Target, the HicB-like antitoxin domain-containing protein from Hyphomicrobiales: MNYAIALIHEENGSFGISFPDFPGCISTASTIDEVIAKGGQALALHVEGMMEDGKTLPHLRGVRELRADPEMADWFEDATVAAIGVDLPKRVVRINISIDQGLLERIDRTAKALGQSRSAFLADAAKLHIADN

Starting design, a 69-residue minibinder: MSKLDELHEEISERLNYSPFERRVLRRALEQLEKEPEFREALEKGEYTIRAERMSGFFGSGFIFSFIPR

Predicted structure:
């Protein structure tokens, strides 16, 4: 579960929610509880649409990072800040790497012994190293 | 009238947006227009839009989603 920062604005008893890292995604509602729920639904649909169109999902910035962006200053004025849960589906991308041939052979042998593809082995190893650092 | 103004008016009129809803849409479209990819998509008409008025059991509102193609 990832969290996207949302900005909630109120006017005359109505609420609008927007997502700085997903600028085309907004929703409105009559209560703050509803706008949060609808915002989460809108974000899920927006992410699904981005995946269907083959778009790269953005980096999710935190509140401190967003407040440091001068283009966001007006958006933060009078806003309630929320963190909205979003499930970001994995998107497989194709990369090219250069690697020592002997190491690659050892990777392939180990992956085969574990019943994994080369890609699955490399991804698991990278995840483990990222988590330990 | 800019392409952004045309889109804003088309959606706002079709879905009968209130003055507040029009301002929320306007703000979102203006933020989108700051990005070159969004400006290009808007000018070329190469985008996917979802704009729906939501009527829940006891409330109303809308969802808007703009994705450049």
């Amino acid at each position: 579960m990832n969290y996207a920062i949302a900005l909630i604005h109120e006017e005359n008893g109505s609420f609008g929610i927007s997502f700085p890292d997903f600028p085309g995604c907004i929703s409105t509602a009559s209560t703050i509880d509803e706008v949060i729920a609808k915002g989460g639904q809108a974000l899920a649909l927006h992410v699904e649409g981005m995946m269907e169109d083959g778009k790269t999902l953005p980096h999710l910035r935190g509140v401190r990072e967003l407040r440091a962006d001068p283009e966001m200053a007006d958006w933060f004025e009078d806003a309630t800040v929320a963190a909205i849960g979003v499930d970001l589906p994995k998107r497989v991308v194709r990369i090219n790497i250069s690697i020592d041939q002997g190491l690659l052979e050892r990777i392939d042998r180990t992956a085969k012994a574990l019943g994994q593809s080369r890609s699955a082995f490399l991804a698991d190893a990278a995840k483990l190293h990222i988590a330990d650092n | 009238m800019s392409k952004l103004d045309e889109l804003h008016e088309e959606i706002s009129e079709r879905l009968n947006y209130s003055p507040f809803e029009r301002r929320v849409l306007r703000r979102a479209l203006e933020q989108l227009e700051k990005e070159p990819e969004f400006r290009e998509a808007l000018e070329k008409g190469e985008y996917t839009i979802r704009a729906e008025r939501m009527s829940g059991f006891f409330g109303s509102g809308f969802i808007f989603s703009f994705i450049p193609r």

The site on the target centred on a sheet carrying His9, Gly16, Ile26 and Thr28, with Pro23 and Gly24 in an adjoining loop and His46 and Trp75 on helices. The starting binder could not be placed on the target with confidence. All structures and binding effects here are model predictions, and experiments might disagree.

## Round 1: positions 27 and 32

Changing arginine 27 to glutamate and leucine 32 to methionine, both in the binder's second helix, left predicted binding about the same. Glu27 found no lasting partner, and Met32 only grazed target Gly24. The starting design remained the current lead.

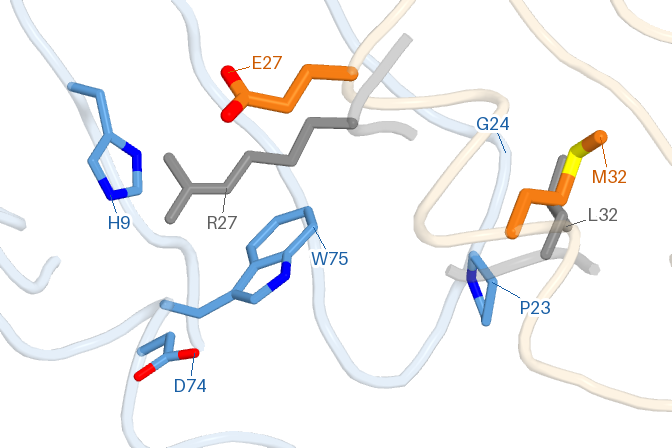
Arginine 27 to glutamate and leucine 32 to methionine, with old side chains gray, new ones orange, and target residues including His9, Gly24 and Trp75 blue. Each close-up shows one of several predicted models, with close polar atoms joined by dashes; the text counts only contacts that most of the models share.

## Round 2: position 27

Arginine 27 to lysine made binding no more likely, by the model. The charge stayed positive, the binder's placement stayed uncertain, and the change was dropped.

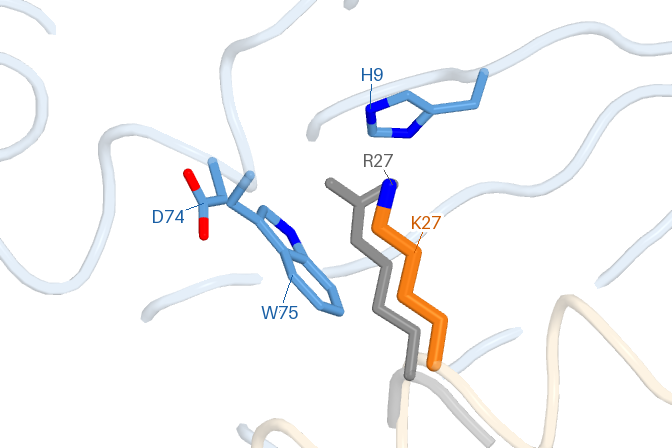
Arginine 27 to lysine, with target His9, Asp74 and Trp75.

## Round 3: positions 20 and 34

With phenylalanine 20 to tyrosine and lysine 34 to glutamine, the design was predicted to bind worse. These second-helix changes added a hydroxyl and removed a charge, but without a reliable placement, contacts could not explain the decline. Neither was kept.

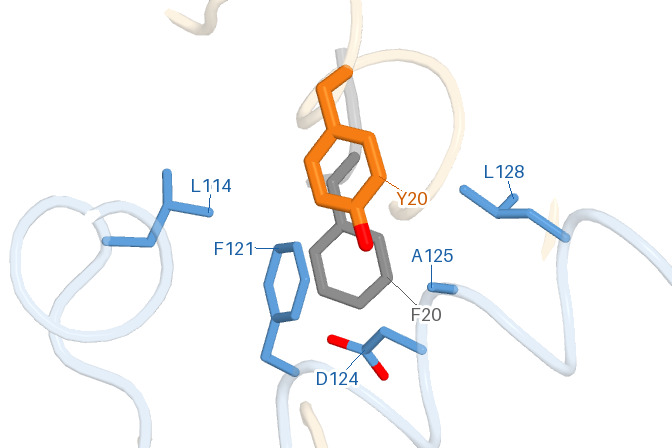
Phenylalanine 20 to tyrosine, with the old binder overlaid on the new pose near target Phe121, Asp124 and Leu128.

## Round 4: positions 31 and 62

Glutamine 31 to arginine and phenylalanine 62 to methionine gave a design predicted to bind far better. The binder now had a defined position. Its Arg31, on the second helix, lay against target Trp75. Its Met62, on the second strand, rested on target Ile26 and Thr28, with backbone hydrogen bonds to Ser27 and Thr28.

Arginine can lie flat on an aromatic ring, and flexible methionine can adapt to a sheet's surface, so either may have helped. This became the current lead.

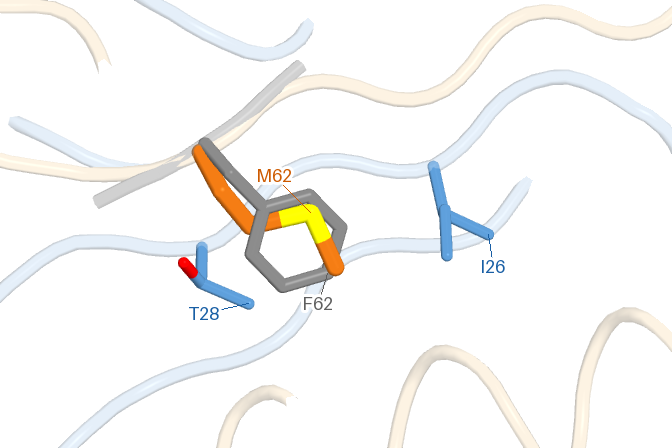
Phenylalanine 62 to methionine, with target Ile26 and Thr28.

## Round 5: positions 23 and 62

Arginine 23 to glutamine, paired with the reversal of methionine 62 to phenylalanine, made predicted binding much weaker. In the second helix, Gln23 gave up arginine's salt bridge to target Glu11, and binder Phe20 came off target Thr28. Phe62 kept methionine's contacts, which suggested the salt bridge mattered, although a poorer fit at 62 remained possible. Both were discarded.

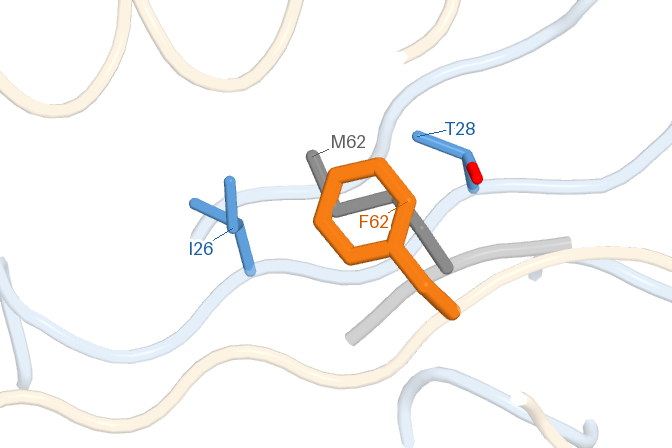
Methionine 62 to phenylalanine, with target Ile26 and Thr28.

## Round 6: positions 32 and 58

After leucine 32 to tyrosine and phenylalanine 58 to glutamine, the design was less likely to bind, by the model. Tyr32 retained leucine's contacts with target Pro23 and Gly24 and added a hydrogen bond to the Cys25 backbone. Binder loop position 58 just brushed target Glu34 either way. These contacts did not explain the loss, and the current lead stood.

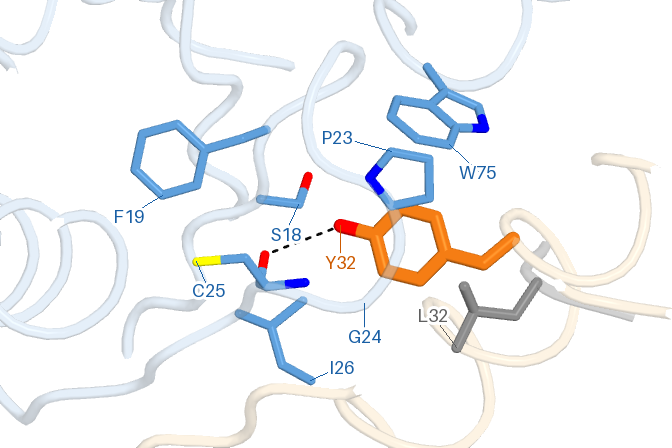
Leucine 32 to tyrosine, with target Pro23, Gly24 and Cys25.

## Round 7: position 37

Shortening glutamate 37 to aspartate, in the third helix, hardly altered predicted binding. Either acid formed a salt bridge with target Lys55, so length seemed unimportant. Binder Glu35 gained contact with target Pro23, but the change was not carried forward.

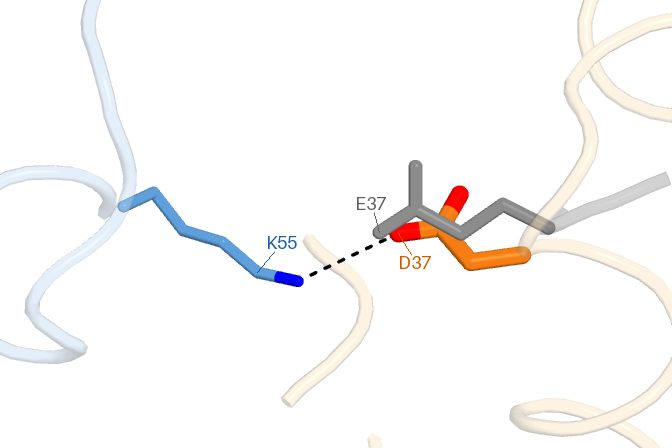
Glutamate 37 to aspartate, with target Lys55.

## Round 8: position 68

Changing proline 68 to leucine, in the second strand, produced a design predicted to bind far more weakly. The backbone hydrogen bond to target Lys55 survived, and binder Arg31 and Ser65 even gained packing against target Pro23 and His46, respectively. The contacts offered no explanation, though proline's ring may have held the strand's end in shape. Proline stayed.

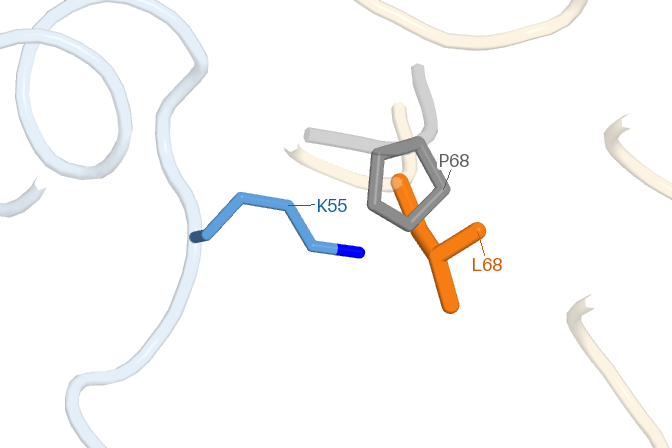
Proline 68 to leucine, with target Lys55.

## Round 9: position 24

With valine 24 to tyrosine, the binder was predicted to bind more tightly. From the second helix, valine had reached target Ile26 and Thr28. Tyrosine spread over target His9, Gly16, Ile17, Ser18, Ile26 and Trp75, hydrogen bonding to His9 and Ser18. Binder Arg27 also settled against target His9 and Trp75 and bonded to the Asp74 backbone.

Glycine has no side chain, so target Gly16 probably left room for a ring, with polar neighbours to receive its hydroxyl. This design took over as the current lead.

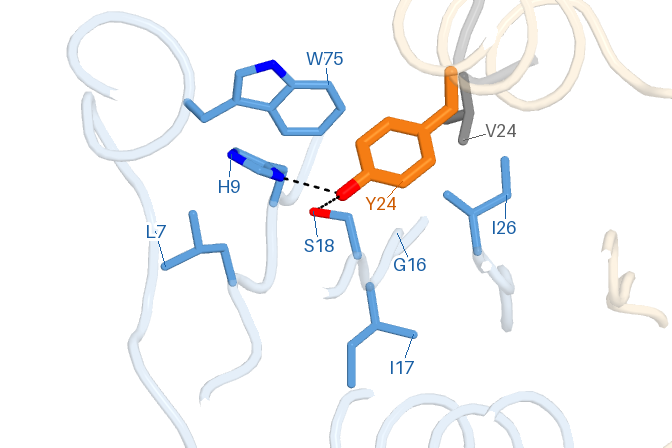
Valine 24 to tyrosine, with target His9, Gly16, Ser18, Ile26 and Trp75.

## Round 10: positions 31 and 66

Arginine 31 to alanine and phenylalanine 66 to glutamine made binding far less likely, by the model. Despite the like charge of target Arg61 nearby, binder Arg31 had covered target Pro20, Pro23, Met72 and Trp75 and bonded to the Pro20 backbone. Alanine scarcely reached Trp75. On the second strand, Gln66 lost the backbone pairing with target Gly24.

The binder shifted, gaining a salt bridge from its Arg50 to target Asp53 but losing contacts made by its Phe20, Arg27 and Phe38. Either change could have removed an anchor, and both were rejected.

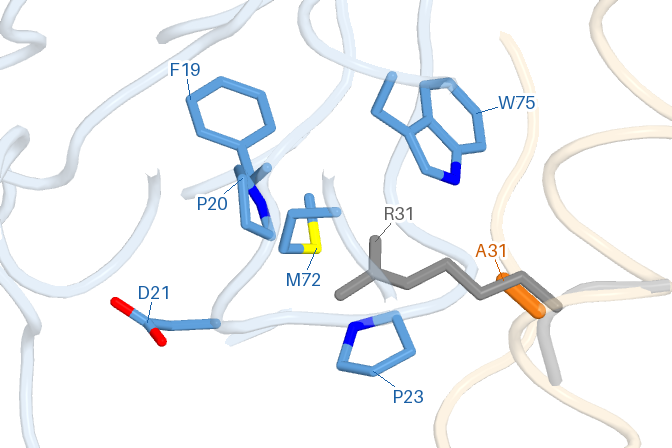
Arginine 31 to alanine, with target Pro20, Pro23, Met72 and Trp75.

## Round 11: positions 50 and 66

The design carrying arginine 50 to phenylalanine and phenylalanine 66 to threonine was predicted to bind much worse. On the first strand, Phe50 still met target Leu45 but lacked arginine's salt bridge to Glu52. Thr66 preserved the backbone bond to target Gly24. Elsewhere, binder Phe38 left target Pro23, and binder Thr48 lost its bond to target Asp53.

Alongside round 10, this hinted that Phe66 supported the binder's own fold, though it was never changed alone. The current lead was retained.

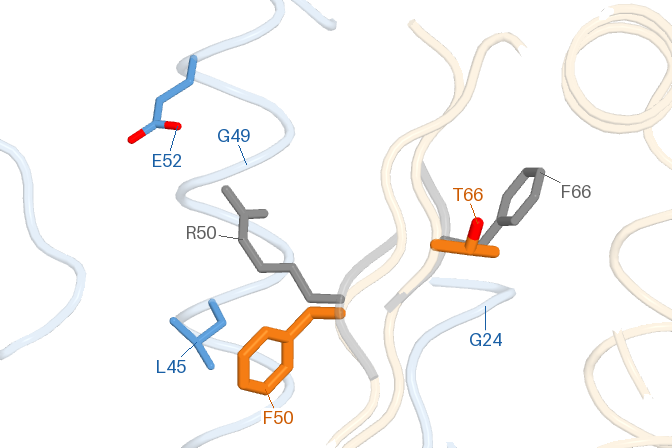
Arginine 50 to phenylalanine and phenylalanine 66 to threonine, with target Gly24, Leu45 and Glu52.

## Round 12: position 26

Predicted binding held about level with arginine 26 to lysine. Neither side chain consistently reached the target from this second-helix position, and arginine stayed.

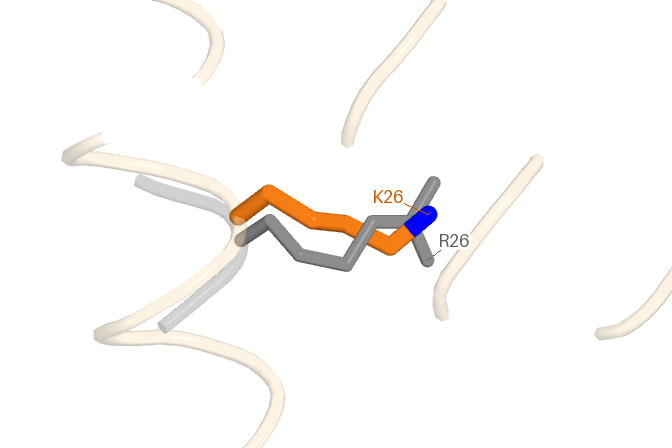
Arginine 26 to lysine, with no target residue near enough to draw.

## Round 13: positions 24 and 63

Tyrosine 24 to serine and isoleucine 63 to valine left the design predicted to bind far more weakly. Ser24 lost the ring's packing and hydrogen bonds, merely skimming target Ile26 and Thr28. Binder Arg27 let go of target His9 and Asp74, and binder Glu21 lost its bond to target Thr28. On the second strand, Val63 touched target Ala42 as isoleucine had, making serine the likelier cause. Neither change survived.

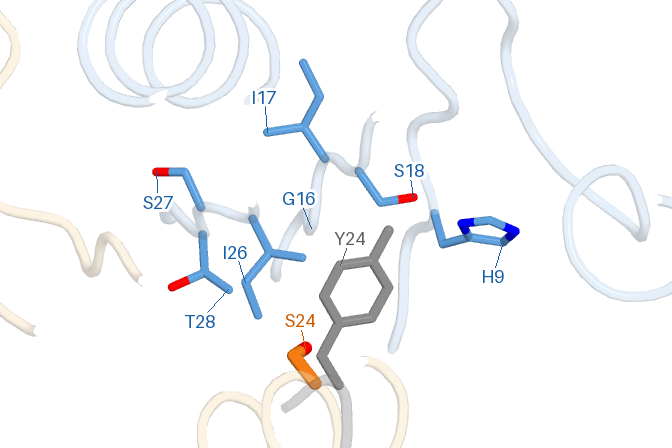
Tyrosine 24 to serine, with target His9, Ser18, Ile26 and Thr28.

## Round 14: positions 32 and 35

Together, leucine 32 to isoleucine and glutamate 35 to isoleucine made the design more likely to bind, by the model. Ile32 kept contact with target Pro23 but gave up Gly24. In the following loop, Ile35 also reached Pro23, where glutamate had made no stable contact, and binder Tyr24 gained packing against target Thr28.

Surrounding proline's nonpolar ring with hydrocarbon plausibly helped, though the two contributions could not be separated. Both entered the current lead.

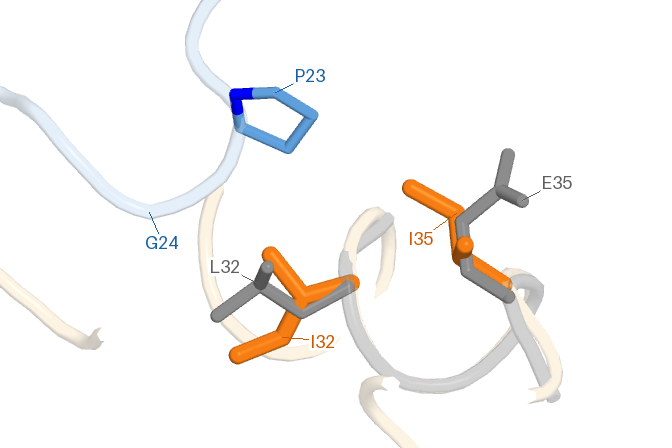
Leucine 32 to isoleucine and glutamate 35 to isoleucine, with target Pro23 and Gly24.

## Round 15: positions 26 and 50

Combining arginine 26 to lysine with arginine 50 to lysine made little difference to predicted binding. Position 26 still had no steady partner, while Lys50 leaned on target Leu45, which arginine now only grazed. The pair was set aside.

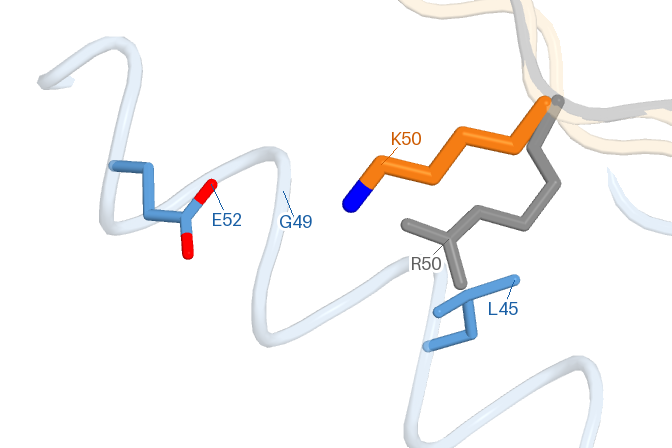
Arginine 50 to lysine, with target Leu45, Gly49 and Glu52.

## Round 16: position 50

With arginine 50 to lysine alone, the design was predicted to bind about as well as the current lead. The closer contact with target Leu45 recurred without apparent benefit, and arginine was kept.

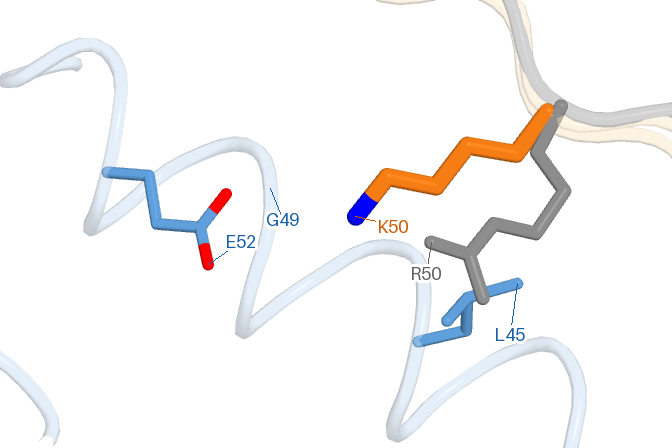
Arginine 50 to lysine, beside target Leu45, Gly49 and Glu52.

## The design and its interface

The best design came from round 14 and was predicted to bind far better than the start, with a confidently modelled interface. It carried five new residues: Tyr24, Arg31, Ile32, Ile35 and Met62.

Final sequence: MSKLDELHEEISERLNYSPFERRYLRRALERIEKIPEFREALEKGEYTIRAERMSGFFGSGMIFSFIPR

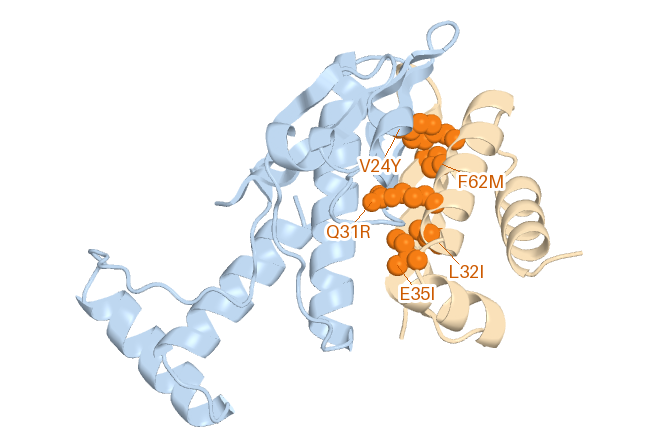
The whole final complex, with the target pale blue, the binder pale orange and side chains that differ from the start as orange spheres.

The predictions favored a binder that laid a helix across the target's sheet and paired a strand with its edge. On that strand, the backbones of Met62, Phe64 and Phe66 bonded to target Thr28, Ile26 and Gly24, respectively. On the helix, the clearest preference was for a large, hydrogen-bonding aromatic at 24, facing target His9 and Gly16.

Paired changes supported, less directly, a long arginine at binder position 31 against target Trp75, flexible methionine at 62, and branched nonpolar residues at 32 and 35 around target Pro23. The favored design also matched charges, with a positive side chain at 23 for target Glu11 and an acid at 37 for target Lys55. Binder positions 26 and 50 accepted arginine or lysine.

The predictions argued against leucine in place of binder Pro68. They also disfavored combinations that shrank Tyr24 or Arg31, made position 66 polar, put tyrosine at 20 or 32, or removed the charge at 23 or 50.